Side-chain choices in an antibody against a putative pterin dehydratase

The target is a putative pterin-4-alpha-carbinolamine dehydratase. The site lies mostly on its beta strands and neighbouring loops, where charged, polar and hydrophobic side chains sit together.

Target sequence: MKLTEQQIENALKELKGWEFGDDAIHTSFEFNNFKEAFSVMTRIAFEAEAQQHHPEWTNVYNELSITLSTHDAGGVTEKDIEMAKTIEDIIDAD

The binder is an antibody Fv, numbered sequentially along each chain, starting from: VH: EVQLVESGGGLVQPGGSLKLSCAASGFTFSAVYINWVRQAPGKGLEWVARIENERNNYDTYYADSVKDRFTISRDDSKNTAYLQMNNLKTEDTAVYYCARNDIRELIDVAYWGQGTLVTVSS VL: QTVVTQEPSLTVSPGGTVTLTCGSSTGAVGDGNYANWVQQKPGQAPRGLIGSASNRASGTPARFSGSLLGGKAALTLSGVQPEDEAEYYCLLRHNGVSVFGGGTKLTVL

Predicted starting complex, target first:
Amino acid sequence: MKLTEQQIENALKELKGWEFGDDAIHTSFEFNNFKEAFSVMTRIAFEAEAQQHHPEWTNVYNELSITLSTHDAGGVTEKDIEMAKTIEDIIDAD
Amino acid sequence: EVQLVESGGGLVQPGGSLKLSCAASGFTFSAVYINWVRQAPGKGLEWVARIENERNNYDTYYADSVKDRFTISRDDSKNTAYLQMNNLKTEDTAVYYCARNDIRELIDVAYWGQGTLVTVSS
Amino acid sequence: QTVVTQEPSLTVSPGGTVTLTCGSSTGAVGDGNYANWVQQKPGQAPRGLIGSASNRASGTPARFSGSLLGGKAALTLSGVQPEDEAEYYCLLRHNGVSVFGGGTKLTVL
């Protein structure tokens, strides 16, 4: 179920470092090196498969850009918010 | 809609101090990195400093030419970045720009302000 | 300490193709250097064109492309327009610290 812009903005207040635009939520993160970036991506990939909800992402060396949206809904849903929270938990554990 | 507006420039004597501000609007300020870049009259661009976002622990980086004299900071609640400049020298005379990254495309200096002039002269 | 080197000036005819290069004194330029290209026209603030060597900023015309070529960052303009006459700066990152090149003055004749 597609979230309203207000619902998205409220959820993002708890997820520092994410912004809403183009019917998706976006973040980026800079790791210390490529090995750390890839290690975190691997952990995210396992959680994405468990949730059956996969990010669009770009990695350049130690930087990772992540975009989340729900194609079937044409925007952001609670699945995107749940995945964003999972990503933050993974990054915070490092 | 992305706007960055620098302020706080002016005339100061060598050894003096100034604090520049970069007021942001039209985007989620807390998600981006902010760079300061300067341009001396008739010269090229010189990178000065960068501050990362909260997720990257607000890490800061400085050019050797300003290290230990300049301090970059940010206040995400005010959508504003700052550059505290101490012990100013005549070679610090420049237009100072702030710039933010593009999160999705991973571009360091995608969007720029119009700059504020700092003149260091006796 | 780190010196980033660009051609001081280049000339190209309207409709022509030109490649600007960006080299580093520390060695070959790679994806870990996050090459950015910045355009500045006289009397104007700079404008970001490209980052991470090849990613175009929003609003960058398709005639601008970035690449890594022969150990340098490269900016290629294909089908150059008169309004492309400007100064172009390369920015490279080394261990978190960034360094601009001296800039290339592109003249369109």

Every structure and binding effect here is a computed estimate, presumably reasonable but never measured.

Q: What happens with light-chain S52T, which adds a methyl group in CDR-L2?

A: Predicted binding is essentially unchanged. Serine and threonine both rest against target V60, while heavy-chain R104 switches its salt bridge from target E56 to D22. The start remains the best design so far, and only a superior mutant replaces it as the base for further changes.

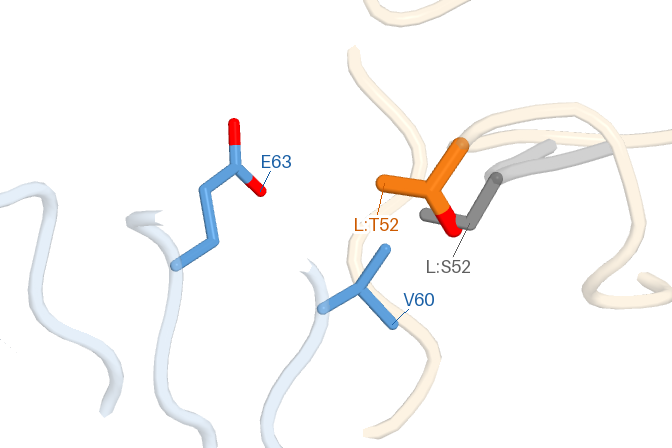
Light-chain S52T is shown near target V60 and E63, with the old side chain gray, the new one orange and target residues blue. Throughout, dashed lines are the polar contacts of just the one model drawn; a bond that most other predictions lack is treated as absent in the text.

Q: Does side-chain branching matter in heavy-chain L106I, in CDR-H3?

A: The mutant is about level by the score. Isoleucine meets target T58, V60, E63 and S65 just as leucine does, so either aliphatic shape seems to fit.

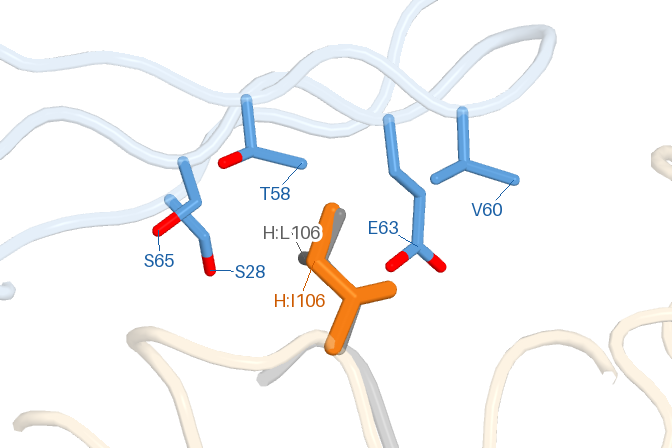
Heavy-chain L106I is shown with target S28, T58, V60, E63 and S65.

Q: How about heavy-chain T28R in CDR-H1 together with heavy-chain R55M in CDR-H2?

A: Predicted binding is reduced. Beforehand, heavy-chain T28 touches target E19. Heavy-chain R55 hydrogen-bonds to target T27 and the backbone of K16, G17 and S28, lies against F29 and I91, and forms a salt bridge with E88. The mutant cannot be placed reliably on the target. Methionine's inability to supply that polar network is a plausible cause, though neither change is tested alone.

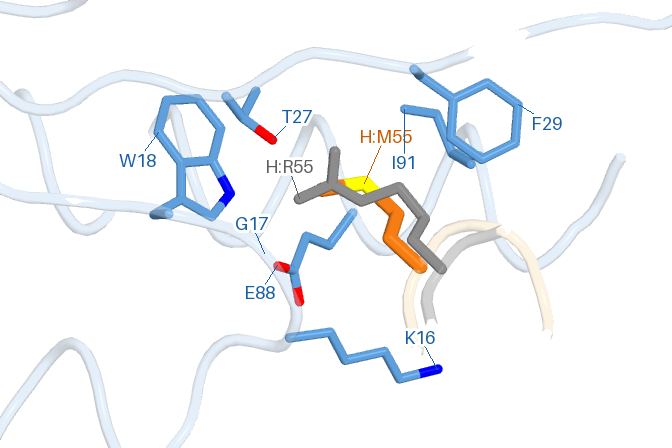
Heavy-chain R55M is shown among target residues including K16, T27, F29 and E88.

Q: What if heavy-chain R104Q removes a positive charge from CDR-H3?

A: Predicted binding hardly moves. Glutamine gives up arginine's contact with target H26 and salt bridge to target E56, but keeps the backbone hydrogen bond to target S65. The charge appears dispensable.

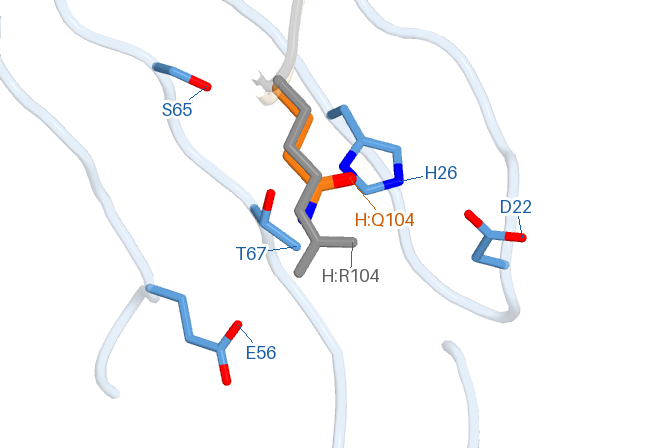
Heavy-chain R104Q is shown with target D22, H26, E56 and S65.

Q: How does an aromatic ring fare in heavy-chain L106Y?

A: This mutant is inferior by the score. Tyrosine reaches target S28 and hydrogen-bonds to E63, but loses leucine's contacts with T58, V60 and S65. Among other shifts, target V60 exchanges light-chain S52 for light-chain D31 as a neighbour. The ring may be too large for a space that accepts leucine and isoleucine.

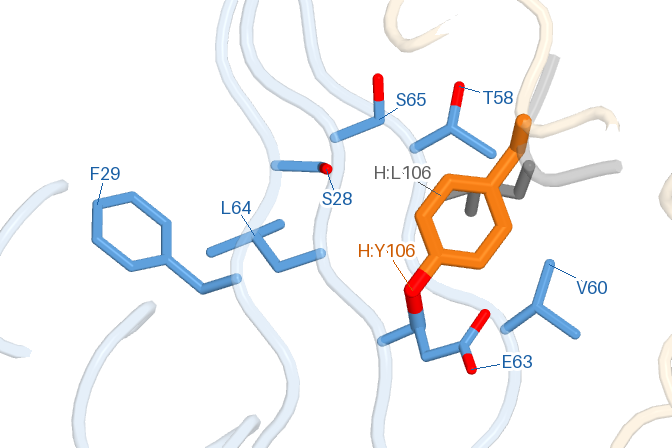
Heavy-chain L106Y is shown with target S28, T58, V60, E63 and S65.

Q: What comes of pairing heavy-chain R55W with light-chain G32M in CDR-L1?

A: Predicted binding is greatly reduced. Light-chain G32 only grazes target Y61, whereas heavy-chain R55 holds its hydrogen bonds and the salt bridge to target E88. The mutant has no dependable placement, so its contacts are unknown. Replacing arginine with a bulky, uncharged ring is the likelier cause, although the methionine may contribute.

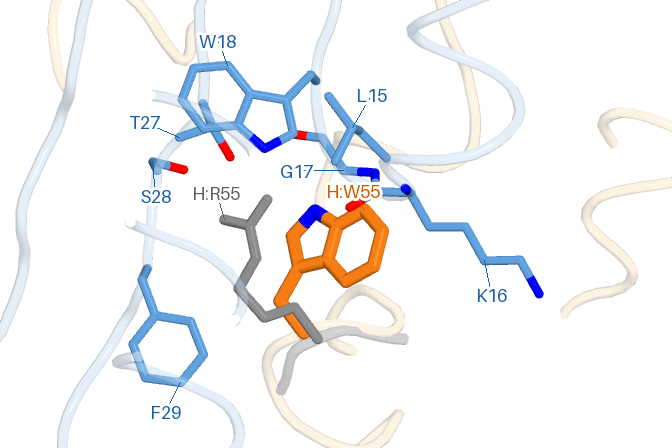
Heavy-chain R55W is laid onto the earlier design's pose, near target K16, G17, T27, S28 and F29.

Q: What follows from heavy-chain I103L, in CDR-H3?

A: By the score, little changes. Leucine loses the contact with target S28 but still covers E19, H26 and T27, and the backbone hydrogen bond to target S65 persists. That coverage is apparently enough.

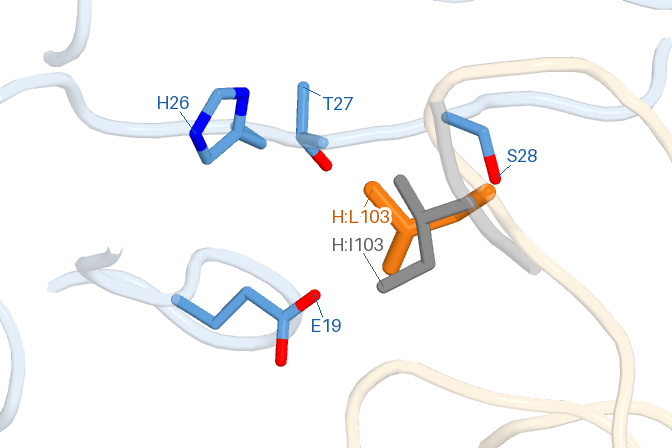
Heavy-chain I103L is shown with target E19, H26, T27 and S28.

Q: What if light-chain Y34F removes a hydroxyl group from CDR-L1?

A: Predicted binding is improved, and this mutant becomes the best design so far. Phenylalanine keeps the ring against target V60, Y61 and E63 while giving up the hydrogen bond to N62. The contacts alone do not explain the gain; perhaps that bond fails to repay the cost of stripping water from the hydroxyl.

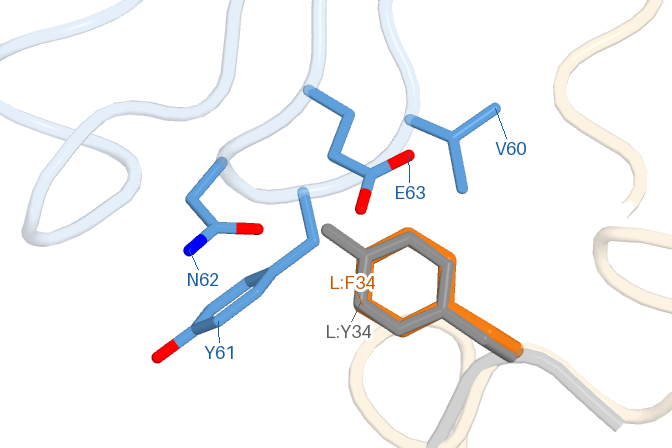
Light-chain Y34F is shown with target V60, Y61, N62 and E63.

Q: How does heavy-chain E54I in CDR-H2 fare alongside light-chain F34Y?

A: The pair is inferior by the score. Heavy-chain E54 forms a salt bridge with target K16, whereas isoleucine merely brushes K16 and G17. Light-chain Y34 regains its bond to target N62. Elsewhere, a few contacts appear, and heavy-chain R55 loses its bond to the backbone of target S28. Undoing the favorable phenylalanine probably accounts for some of the decline, leaving the salt bridge's share uncertain.

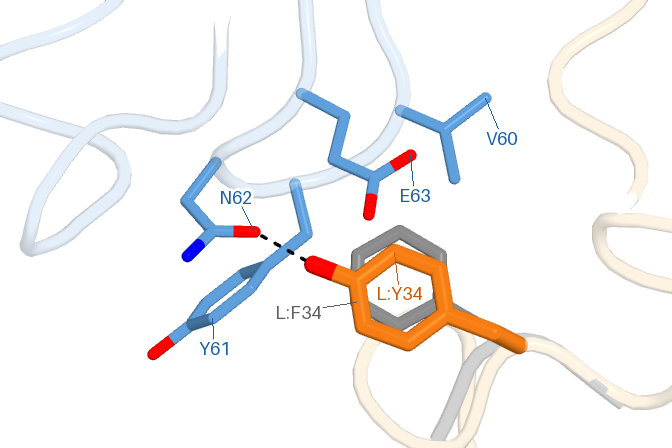
Light-chain F34Y is shown with target V60, Y61, N62 and E63.

Q: What about heavy-chain S30I in CDR-H1 with heavy-chain E52K in CDR-H2?

A: This mutant is superior by the score, and both changes are carried forward. Heavy-chain E52 holds a negative charge near target E30, and lysine turns that repulsion into a salt bridge. Heavy-chain S30 has no lasting contact, and isoleucine only just reaches target G17. Heavy-chain T28 also gains a backbone hydrogen bond to target E19. The charge reversal is the more persuasive explanation, but it is not tested separately.

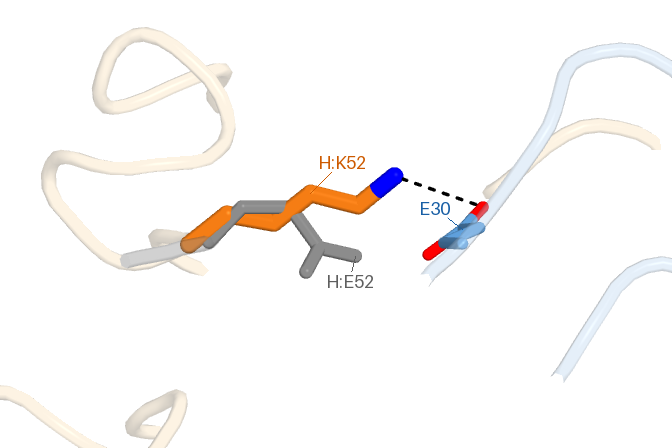
Heavy-chain E52K is shown beside target E30.

Q: What does a branched side chain do in light-chain G32I?

A: It leaves predicted binding about the same. Isoleucine rests on target Y61, which glycine hardly reaches, but the added contact brings no evident benefit. Glycine stays.

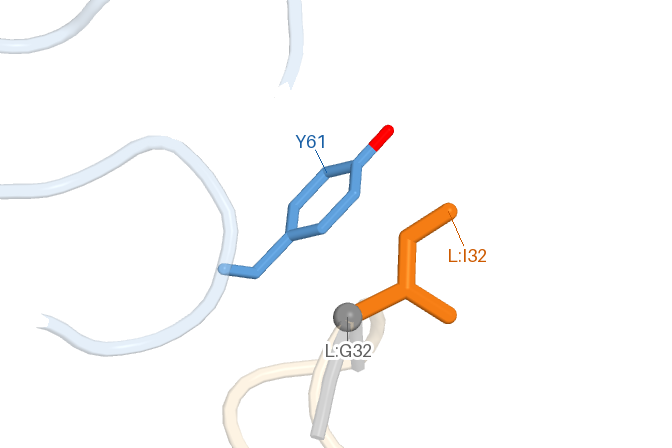
Light-chain G32I is shown beside target Y61.

Q: How does CDR-H2 respond to heavy-chain N56Y?

A: Predicted binding is improved, so the tyrosine joins the best design so far. Asparagine only skims target E30, whereas tyrosine lies against it and hydrogen-bonds to its backbone. The longer side chain seems to span a gap to this strand.

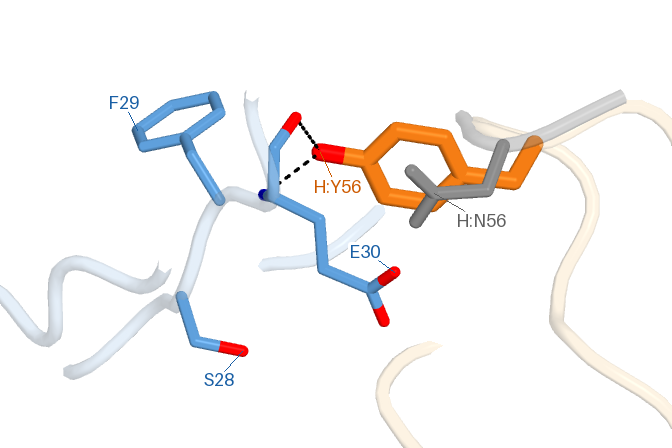
Heavy-chain N56Y is shown with target S28, F29 and E30.

Q: What happens when heavy-chain Y33L in CDR-H1 accompanies light-chain G32E?

A: The score shows no real difference, and neither change is kept. Heavy-chain Y33 hydrogen-bonds to target E30, while leucine finds no stable partner. Meanwhile light-chain E32 settles against target Y61, and heavy-chain A31 gains contact with target W18. The losses and gains may cancel, or each may matter little.

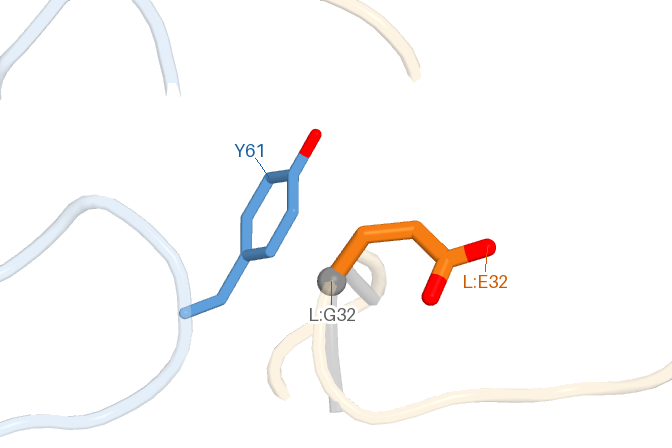
Light-chain G32E is shown beside target Y61.

Q: What is the effect of light-chain N95G in CDR-L3?

A: Predicted binding is practically unchanged. Neither asparagine nor glycine makes a sustained contact with the target, which fits the result.

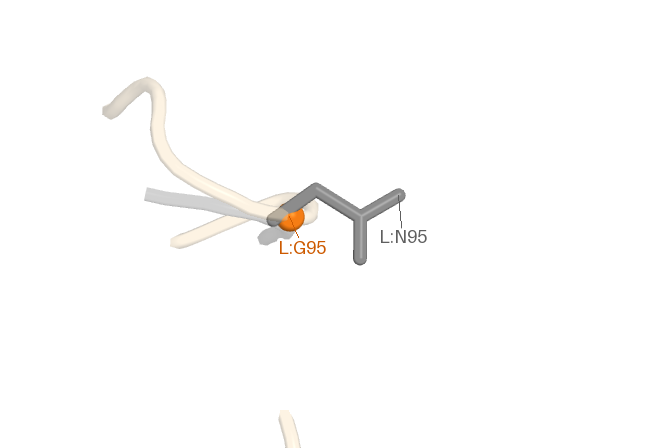
Light-chain N95G is shown with no target residue close enough to draw.

Q: What if heavy-chain I103S puts a small polar side chain into CDR-H3?

A: By the score, the mutant is inferior. Serine keeps the contact with target S28 and the backbone hydrogen bond to S65, but loses E19, H26 and T27. The tolerated leucine retains exactly those three, which suggests that covering them is this side chain's main job.

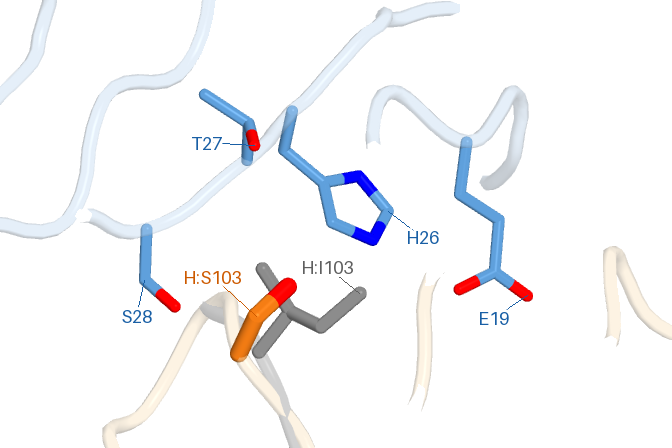
Heavy-chain I103S is shown with target E19, H26, T27 and S28.

Q: How does heavy-chain A31W play out in CDR-H1?

A: Predicted binding is reduced. Alanine touches target G17, and tryptophan extends to W18 and E19 as well. However, heavy-chain T28 no longer rests on target E19, heavy-chain E54 loses its salt bridge to target K16, and heavy-chain R55 loses its hydrogen bond to target T27. The large ring appears to win contacts at its neighbours' expense.

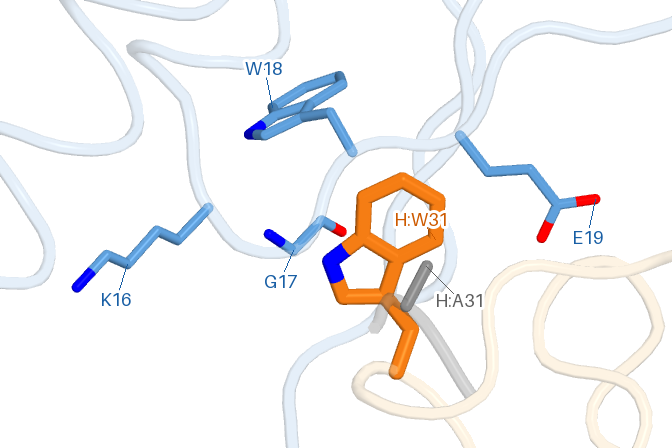
Heavy-chain A31W is shown with target K16, G17, W18 and E19.

Q: And what of light-chain S52W?

A: This mutant is far inferior by the score. Tryptophan meets target V60 as serine does, but light-chain F34 loses its own contact with that valine, and heavy-chain R55 loses its bond to the backbone of target K16. New contacts from heavy-chain I30 to target K16 and light-chain R93 to target E30 do not compensate. Since threonine is tolerated here, the ring's bulk probably shifts the interface.

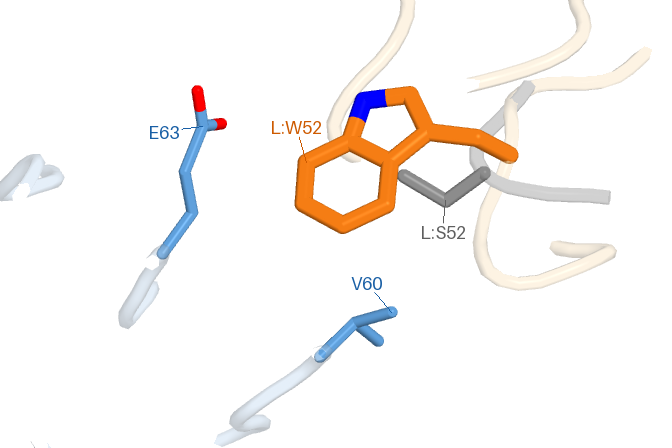
Light-chain S52W is shown near target V60 and E63.

Q: What results from heavy-chain Y56N with light-chain D31E in CDR-L1?

A: The pair has reduced predicted binding. Asparagine gives up tyrosine's close contact with target E30 and the hydrogen bond to its backbone. Light-chain D31 grazes target V60 and Y61, while glutamate sits against Y61. Losing the tyrosine is the probable cause, since introducing it alone is favorable.

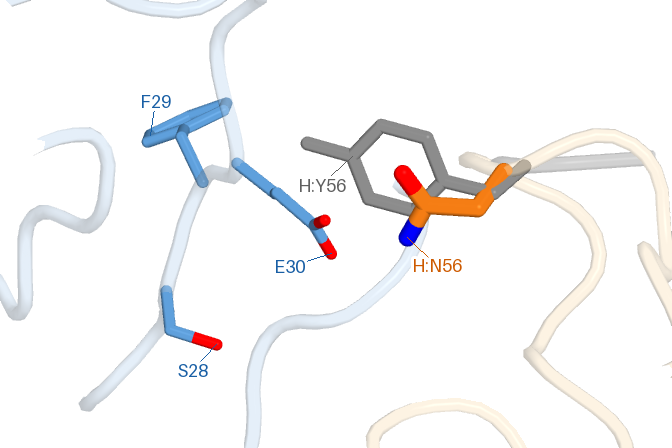
Heavy-chain Y56N is shown with target S28, F29 and E30.

The best design overall carries light-chain Y34F and heavy-chain S30I, E52K and N56Y. It is far superior to the start by the score, and its interface is predicted with confidence.

Final sequence: VH: EVQLVESGGGLVQPGGSLKLSCAASGFTFIAVYINWVRQAPGKGLEWVARIKNERYNYDTYYADSVKDRFTISRDDSKNTAYLQMNNLKTEDTAVYYCARNDIRELIDVAYWGQGTLVTVSS VL: QTVVTQEPSLTVSPGGTVTLTCGSSTGAVGDGNFANWVQQKPGQAPRGLIGSASNRASGTPARFSGSLLGGKAALTLSGVQPEDEAEYYCLLRHNGVSVFGGGTKLTVL

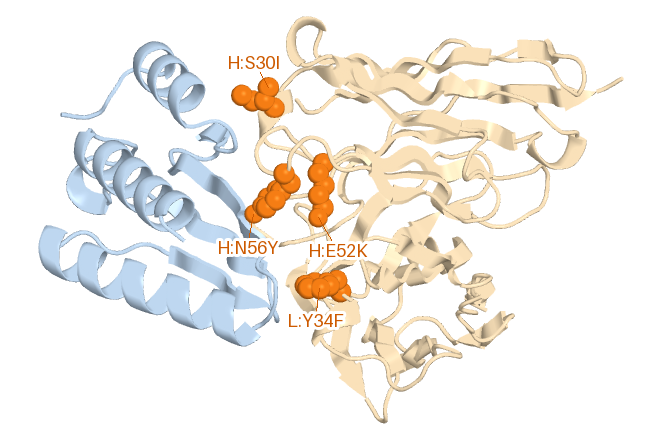
The whole final complex is shown with the target pale blue, the binder pale orange and the side chains that differ from the start as orange spheres.

The predictions favor a CDR-H2 that complements the target's charges and bonds to its backbone. Heavy-chain R55 appears central, pairing with target E88 amid several hydrogen bonds, although both of its replacements come with a second change. Around it, heavy-chain K52 and Y56 engage target E30, and heavy-chain E54 pairs with target K16. Elsewhere the preference is for nonpolar side chains: isoleucine or leucine at heavy-chain 103 and 106 to cover the strands, and phenylalanine at light-chain 34 against target V60 and Y61. Heavy-chain 104 and light-chain 32 and 95 allow some latitude.

The predictions argue against a negative charge facing target E30, against shrinking heavy-chain 103 to serine, and against large rings at heavy-chain 31, heavy-chain 106 or light-chain 52, where added bulk seems to displace existing contacts.